# Reshaping a minibinder for a ParE-like toxin

The target is a bacterial protein with a ParE-like toxin domain, from a type II toxin-antitoxin system: MKIFQMMRFKNYAKKLPRHFQQVVLDAVEDIMANPDAGELKKGDLAGFRVHKFTMGRQLILMAYKVENDSLVLYQAGPHENFYKNLKRYLKEIGG

Our starting design is a minibinder of 90 residues: QTIDIEVDENEDFVSILRRVYKKAKSSTSPSLYRFRKNDYYFYVYYNPISNEFLVFPRKDDGDDEEFKEFLEEVEEIEEELEELEELLEQ

Structure prediction before any mutation:
């Protein structure tokens, strides 16, 4: 599996406490093992999947694309404003 | 040093990243790759320690603080690579 991290995703992950960084890493490993685990999105987010996991007491969402053996990690964060922020980001970068 | 990748206007984003993967894996030295898609430059760096790629979308080549942070991340990876290579040499 080829892993590409958008810097938005990397910056979120590296700012977390170390034990939470491991939670995010475990979530990435889960979708590496089963890339179809995330919910396939429609409309403005067509082609994206969203995987959900618990970090501490929060529900965290992780948006990614997978094509063949390539995994592109776009964004992670809590549910509040997640899709609004993601749609704005994708509109800005054209993708 | 930055290596430019030519892309077609209809080429899919993930397909472009896969081409960068192939080029980076065949390279003998670390390099920063760049391609233009839409109004953005996409900078791509291969981290051989984690076997992962970092992708930074940049709208202009100016004084972007976020781009500076990205380059610092790249530098940290390259320093780690140098340390690892020294440990693997006798």
């Amino acid at each position: 599996m080829k892993i590409f991290q958008m810097m938005r995703f990397k910056n979120y992950a590296k700012k977390l406490p170390r034990h939470f960084q491991q939670v995010v890493l475990d979530a990435v490993e889960d979708i590496m093992a089963n890339p179809d685990a995330g919910e396939l999105k429609k409309g403005d987010l067509a082609g994206f999947r969203v995987h959900k996991f618990t970090m501490g007491r929060q529900l965290i969402l992780m948006a990614y694309k997978v094509e063949n053996d390539s995994l592109v990690l776009y964004q992670a964060g809590p549910h509040e404003n997640f899709y609004k922020n993601l749609k704005r980001y994708l509109k800005e970068i054209g993708g | 040093q930055t290596i430019d990748i030519e892309v077609d206007e209809n080429e899919d984003f993930v397909s472009i990243l896969r081409r960068v993967y192939k080029k980076a894996k065949s390279s003998t030295s670390p390099s920063l790759y760049r391609f233009r898609k839409n109004d953005y430059y996409f900078y791509v760096y291969y981290n051989p320690i984690s076997n992962e790629f970092l992708v930074f979308p940049r709208k202009d080549d100016g004084d972007d603080e976020e781009f500076k942070e990205f380059l610092e991340e790249v530098e940290e990876i390259e320093e780690e690579l140098e340390e690892l290579e020294e440990l693997l040499e006798q």

The binder's third strand pairs with the target's backbone at Ile3, Gln5 and Met7. Its first helix covers the target's sheet around Phe4, Met6 and Val72, while its second helix approaches the target's Met7, Lys10 and Lys14.

Every structure and binding outcome here is computed, and none is measured. Each trial modifies the current lead, the best design so far.

## Leu17Met/Asn38Trp

The binder's Leu17, in the first helix, rests on the target's Phe4 and Val72, and its loop residue Asn38 hydrogen-bonds to the backbone of target Gly94. What happens when they become methionine and tryptophan?

Predicted affinity is far lower, and we keep the starting design. No reliable bound arrangement emerges. Methionine may fit the sheet less neatly, or tryptophan may crowd the target's tail, but we cannot separate the two.

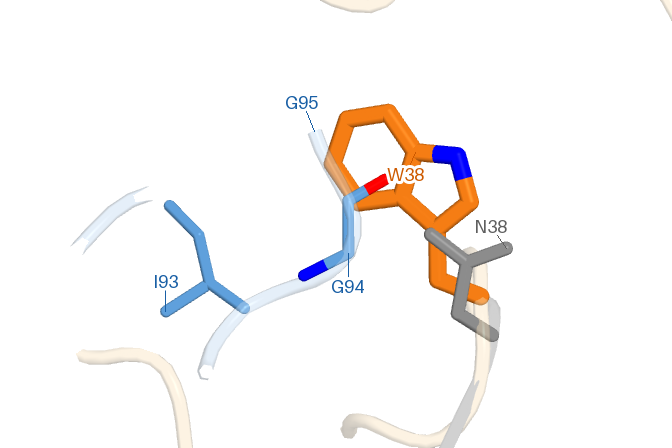
Asn38Trp beside target Ile93, Gly94 and Gly95, with the old side chain gray, the new one orange and target residues blue. Throughout, dashed lines are the polar contacts of just the one model drawn; the description keeps to bonds found in a majority of the models.

## Tyr21Val/Phe53Glu

Binder Tyr21 leans from the first helix onto target Lys2. In the pairing strand, binder Phe53 covers the target's Phe4 and shares backbone hydrogen bonds with its Ile3 and Gln5. How do valine and glutamate fare in their places?

This variant scores far below the start and cannot be placed on the target with confidence. Burying a charge against an aromatic ring is a plausible cost, though shortening residue 21 may also matter.

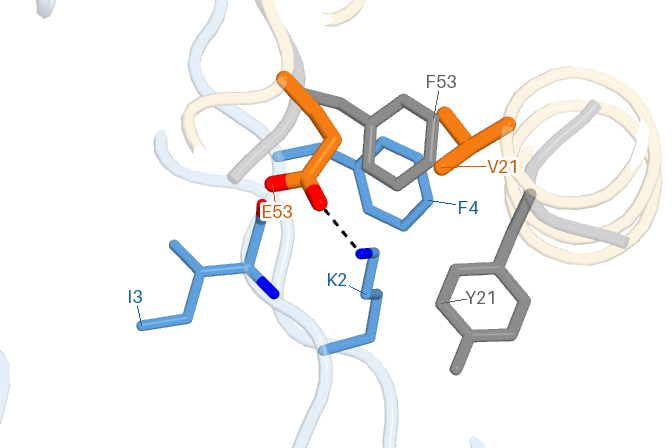
Phe53Glu and Tyr21Val with target Lys2, Ile3 and Phe4.

## Asp12Lys/Tyr40Arg

The binder's loop residue Asp12 lies near another negative charge, target Glu67. Its second-strand Tyr40 touches the target's Glu92 and Ile93 and hydrogen-bonds to the former's backbone. What if both binder positions turn positive?

The pair scores far below the start, with no dependable complex to inspect. Lysine might be expected to ease repulsion, so suspicion falls on the loss of tyrosine's packing, but neither substitution is tested alone.

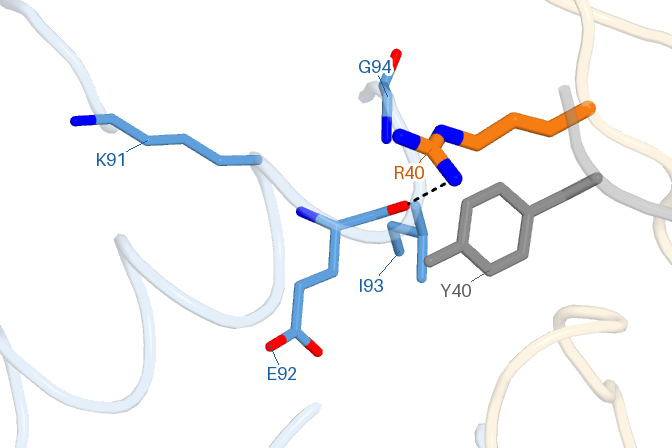
Tyr40Arg alongside target Lys91, Glu92, Ile93 and Gly94.

## Pro57Arg

In the binder's third strand, Pro57 nestles against the target's Met6 and Ile93. What does arginine do here?

It gives far lower predicted affinity and no convincing binding mode, so the start remains the current lead. A long, charged side chain probably suits these nonpolar neighbours less well than proline's compact ring.

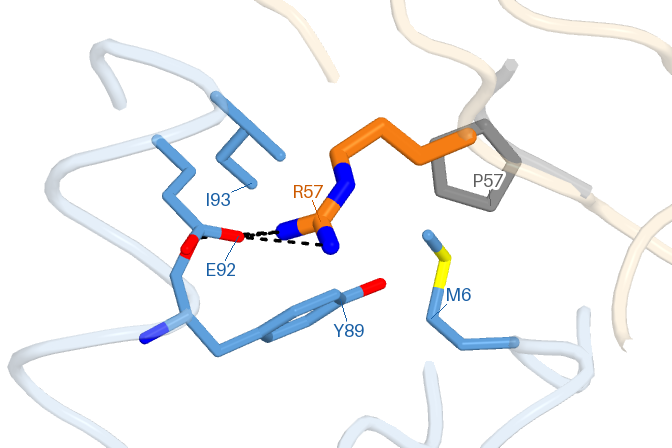
Pro57Arg among target Met6, Tyr89, Glu92 and Ile93.

## Phe56Met

One position earlier, binder Phe56 lies against target Met7. Does it matter if the ring becomes a flexible methionine?

It does: predicted affinity is higher, and Phe56Met is carried forward. The new side chain still meets target Met7, which binder Leu54 now leaves. In the binder's second helix, Glu69 gains a hydrogen bond to target Asn11, and Glu73 settles against target Lys10. Methionine's flexibility may let that helix seat more comfortably.

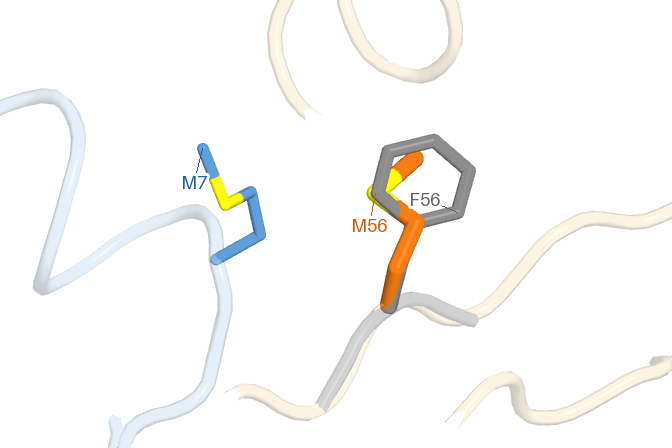
Phe56Met next to target Met7.

## Glu52Ser

On the same binder strand, Glu52 touches target Ile3 and hydrogen-bonds to target Gln5. What follows from shortening it to serine?

Predicted affinity is about the same, and the current lead stands. Serine keeps the Ile3 contact but loses the hydrogen bond, while binder Leu54 comes against target Gln5. That bond seems either dispensable or offset by the new packing.

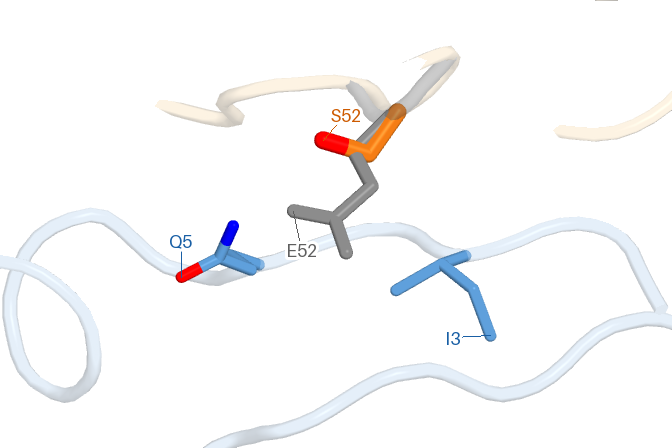
Glu52Ser with target Ile3 and Gln5.

## Tyr21Arg/Arg58Phe

Binder Tyr21 contacts target Lys2, whereas Arg58, in the binder's third strand, has no lasting partner on the target. Where do arginine at 21 and phenylalanine at 58 take us?

The design scores above the current lead, and both substitutions stay. Arg21 reaches the target's Lys2 and Asp69, hydrogen-bonding to its Ser70 and to the Asp69 backbone. Binder Val44 also meets target Phe4, and binder Asn51 bonds to target Lys2. Phe58 finds no steady partner, so arginine's long, polar reach is the likelier explanation, although this trial does not isolate it.

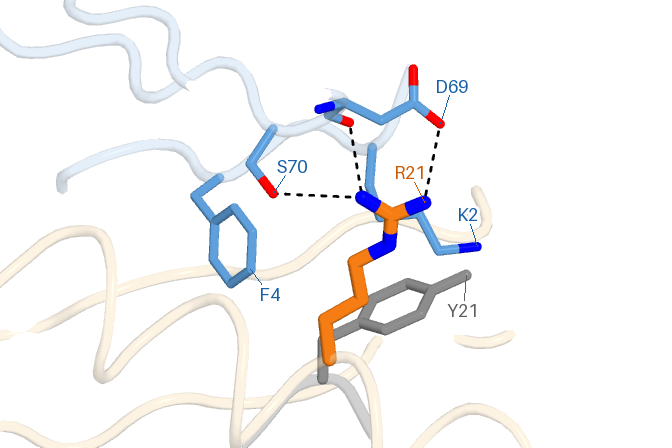
Tyr21Arg near target Lys2, Phe4, Asp69 and Ser70.

## Arg18Asp

In the current lead, first-helix Arg18 only grazes the target's Glu67, Asn68 and Ser70. What would you expect from reversing its charge?

Predicted affinity is higher, and Asp18 joins the current lead. It fits against target Asn68 and Ser70 and hydrogen-bonds to both, while binder Ser15 gains a bond to target Glu67. A short hydrogen-bond acceptor apparently suits this spot well enough to outweigh the negative charge of Glu67 nearby.

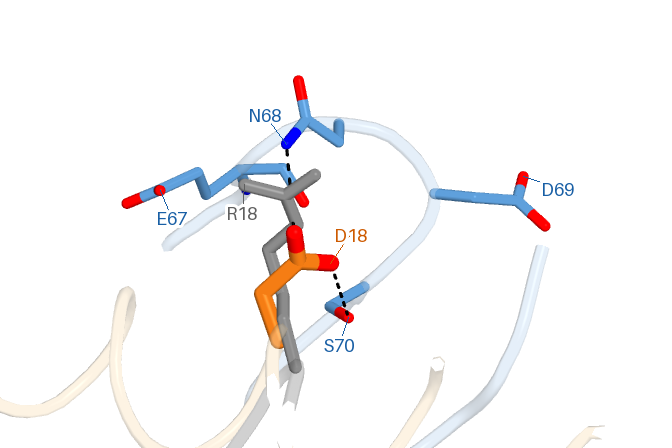
Arg18Asp facing target Glu67, Asn68, Asp69 and Ser70.

## Glu69Thr

Glu69, in the binder's second helix, now just brushes the target's Met7, Asn11 and Lys15. How does a smaller, neutral threonine compare?

It scores roughly level with the current lead and is not kept. Threonine rests on target Met7, and binder Glu66 picks up a hydrogen bond to target Asn11. Glutamate's glancing contacts were probably easy to replace.

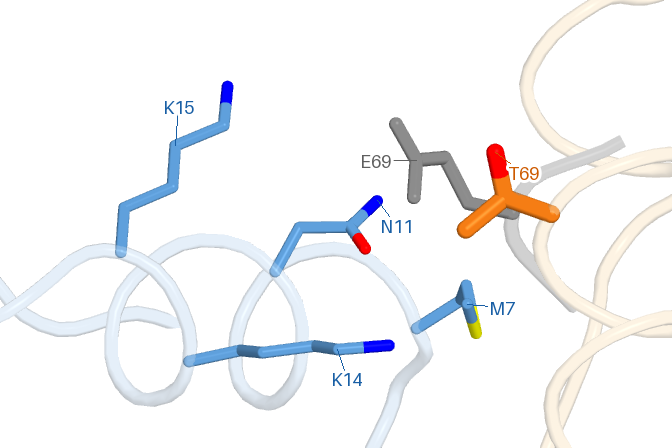
Glu69Thr with target Met7, Asn11, Lys14 and Lys15.

## Glu66Phe

A helical turn away, binder Glu66 lies on target Met7 and hydrogen-bonds to the backbone of target Arg8. What comes of putting an aromatic ring here?

The variant scores below the current lead and is dropped. Phenylalanine makes only faint contact with the target's Met7 and Asn11. Its ring cannot supply the hydrogen bond, and it seems to offer little packing in return.

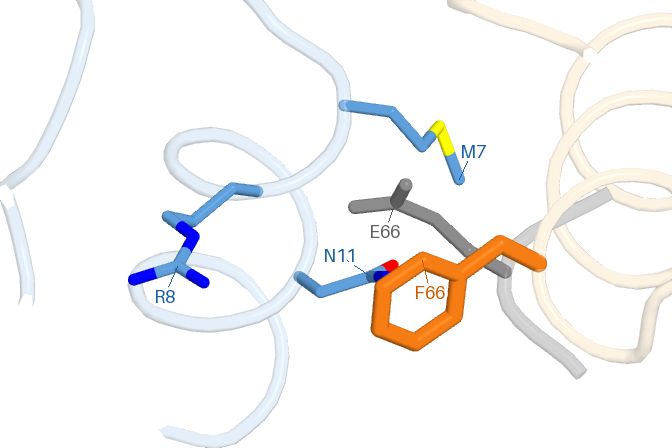
Glu66Phe beside target Met7, Arg8 and Asn11.

## Val55Met/Glu76Ile

Binder Val55 sits on the target's Phe4 and Met6 and pairs through the backbone with its Gln5 and Met7. Binder Glu76, in the second helix, scarcely reaches target Lys14. What do methionine and isoleucine bring?

Predicted affinity is far lower, and neither is retained. Met55 keeps valine's contacts, and Ile76 has no stable target partner. In the binder's first helix, however, Val14 leaves target Lys65 and Val72, and Ser15 loses its bond to target Glu67. The longer methionine might nudge that helix, but the contacts do not clearly explain so large a drop.

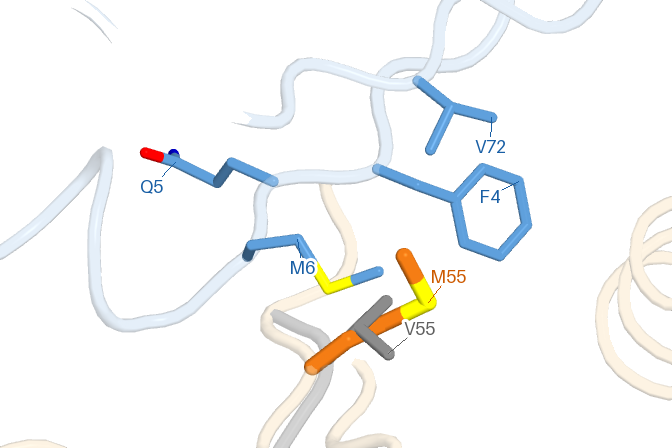
Val55Met among target Phe4, Gln5, Met6 and Val72.

## Pro57Phe

We return to binder Pro57, still against the target's Met6 and Ile93. How does this nonpolar patch receive phenylalanine?

The design scores far below the current lead, and its placement on the target is uncertain. Proline stays. Since arginine and phenylalanine both fare badly, charge alone is an unlikely explanation; bulk, or the loss of proline's backbone constraint, would fit both.

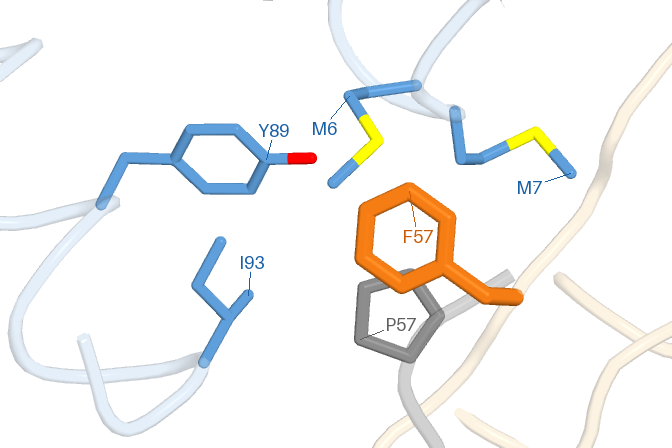
Pro57Phe with target Met6, Met7, Tyr89 and Ile93.

## Arg21Phe

Binder Arg21 now spans the target's Lys2, Phe4, Asp69 and Ser70, hydrogen-bonding to the serine. What if this position becomes aromatic again?

Far lower predicted affinity follows, so we keep arginine. Phenylalanine touches only target Lys2, and the bonds from binder Ser15 to target Glu67 and from binder Asp18 to target Asn68 disappear. This single substitution suggests that arginine supports the wider polar network along the first helix.

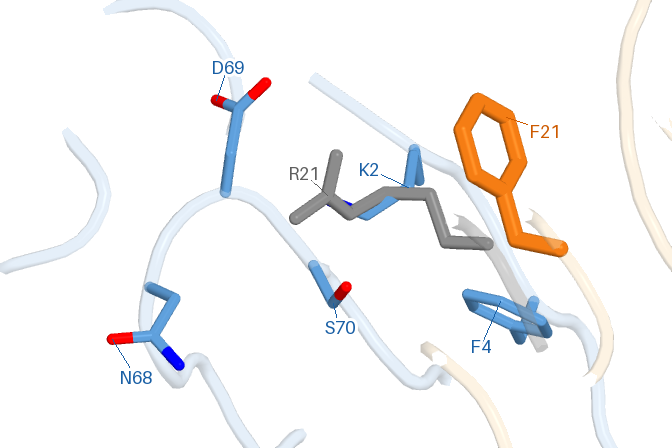
Arg21Phe near target Lys2, Phe4, Asp69 and Ser70.

## Asp18Arg/Glu73Ile

Binder Asp18 bonds to target Asn68 and Ser70, and Glu73, in the binder's second helix, forms salt bridges with target Lys10 and Lys14. How does restoring arginine at 18 play out alongside isoleucine at 73?

Together they score below the current lead and are set aside. Arg18 forms a salt bridge with target Glu67 but gives up aspartate's hydrogen bonds. Ile73 touches target Met7 and Lys10 but has no charge to offer the lysines. The earlier preference for aspartate suggests that the reversal contributes, leaving isoleucine's share unknown.

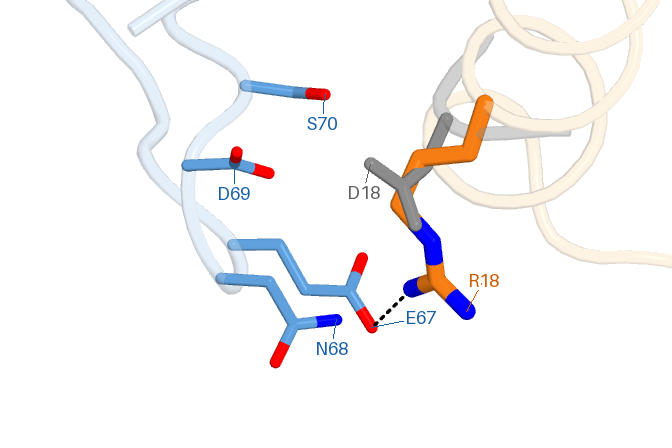
Asp18Arg facing target Glu67, Asn68, Asp69 and Ser70.

## Ser15Ala/Val55Pro

The binder's Ser15 hydrogen-bonds to target Glu67, and its Val55 pairs with the target strand while covering Phe4 and Met6 there. What is the effect of alanine and proline at these positions?

Predicted affinity is far lower, no trustworthy complex appears, and the current lead is unchanged. Proline lacks the backbone amide hydrogen used in strand pairing, which makes it the likelier cause, though alanine also removes a bonding hydroxyl.

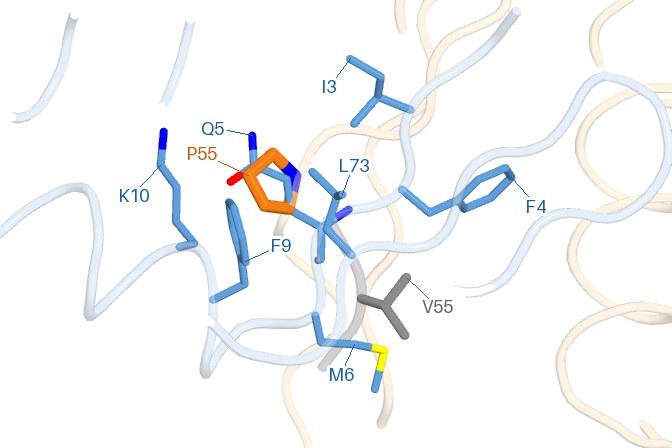
Val55Pro, laid onto the earlier design's pose, with target Phe4, Gln5 and Met6.

## Phe53Val

Binder Phe53 still covers the target's Phe4 and pairs with its Ile3 and Gln5. How much changes when the ring gives way to valine?

Very little: the variant scores about the same, and the current lead is retained. Valine preserves the backbone bonds and the Phe4 contact. Elsewhere there are trades, as binder Phe13 leaves target Tyr74 and binder Asp18 gains a salt bridge to target Lys2. A smaller nonpolar side chain that favors strands appears sufficient here.

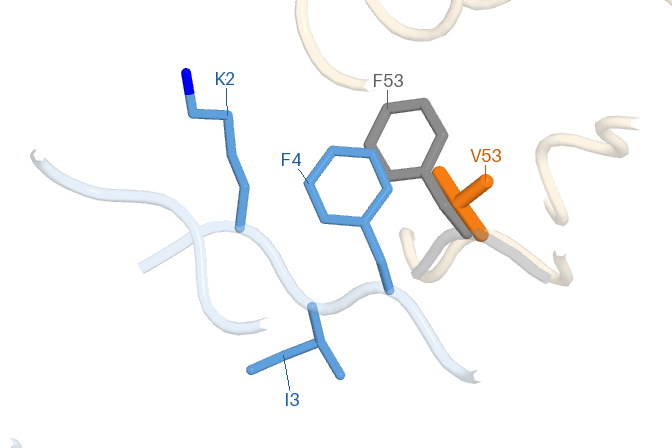
Phe53Val beside target Lys2, Ile3 and Phe4.

## What this target wants from a binder

The best design carries Arg18Asp/Tyr21Arg/Phe56Met/Arg58Phe and scores far above the start, with a confidently predicted interface: QTIDIEVDENEDFVSILDRVRKKAKSSTSPSLYRFRKNDYYFYVYYNPISNEFLVMPFKDDGDDEEFKEFLEEVEEIEEELEELEELLEQ

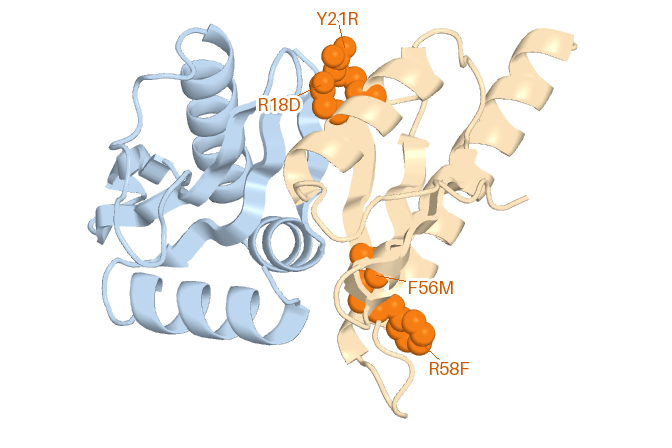
The final complex, with the target pale blue, the binder pale orange and side chains that differ from the start as orange spheres.

The predictions favor a binder strand that pairs with the target's Ile3, Gln5 and Met7 and presents well-fitted nonpolar side chains: phenylalanine or valine at 53, valine at 55, methionine at 56 and proline at 57. The binder's Phe13, Leu17 and Tyr40 extend that packing, though none is tested alone.

Around the target's Asn68 and Ser70, they favor hydrogen bonding from a short aspartate at binder position 18 and a long arginine at 21. In the binder's second helix, glutamate is preferred to phenylalanine at 66, and Glu73 plausibly helps by meeting the target's lysines. Binder positions 52 and 69 tolerate small polar residues.

They argue against bulky replacements for binder Pro57 and against phenylalanine at 21. Less certainly, because these substitutions came in pairs, they discourage a charge at 40 or 53, and methionine or proline at 55.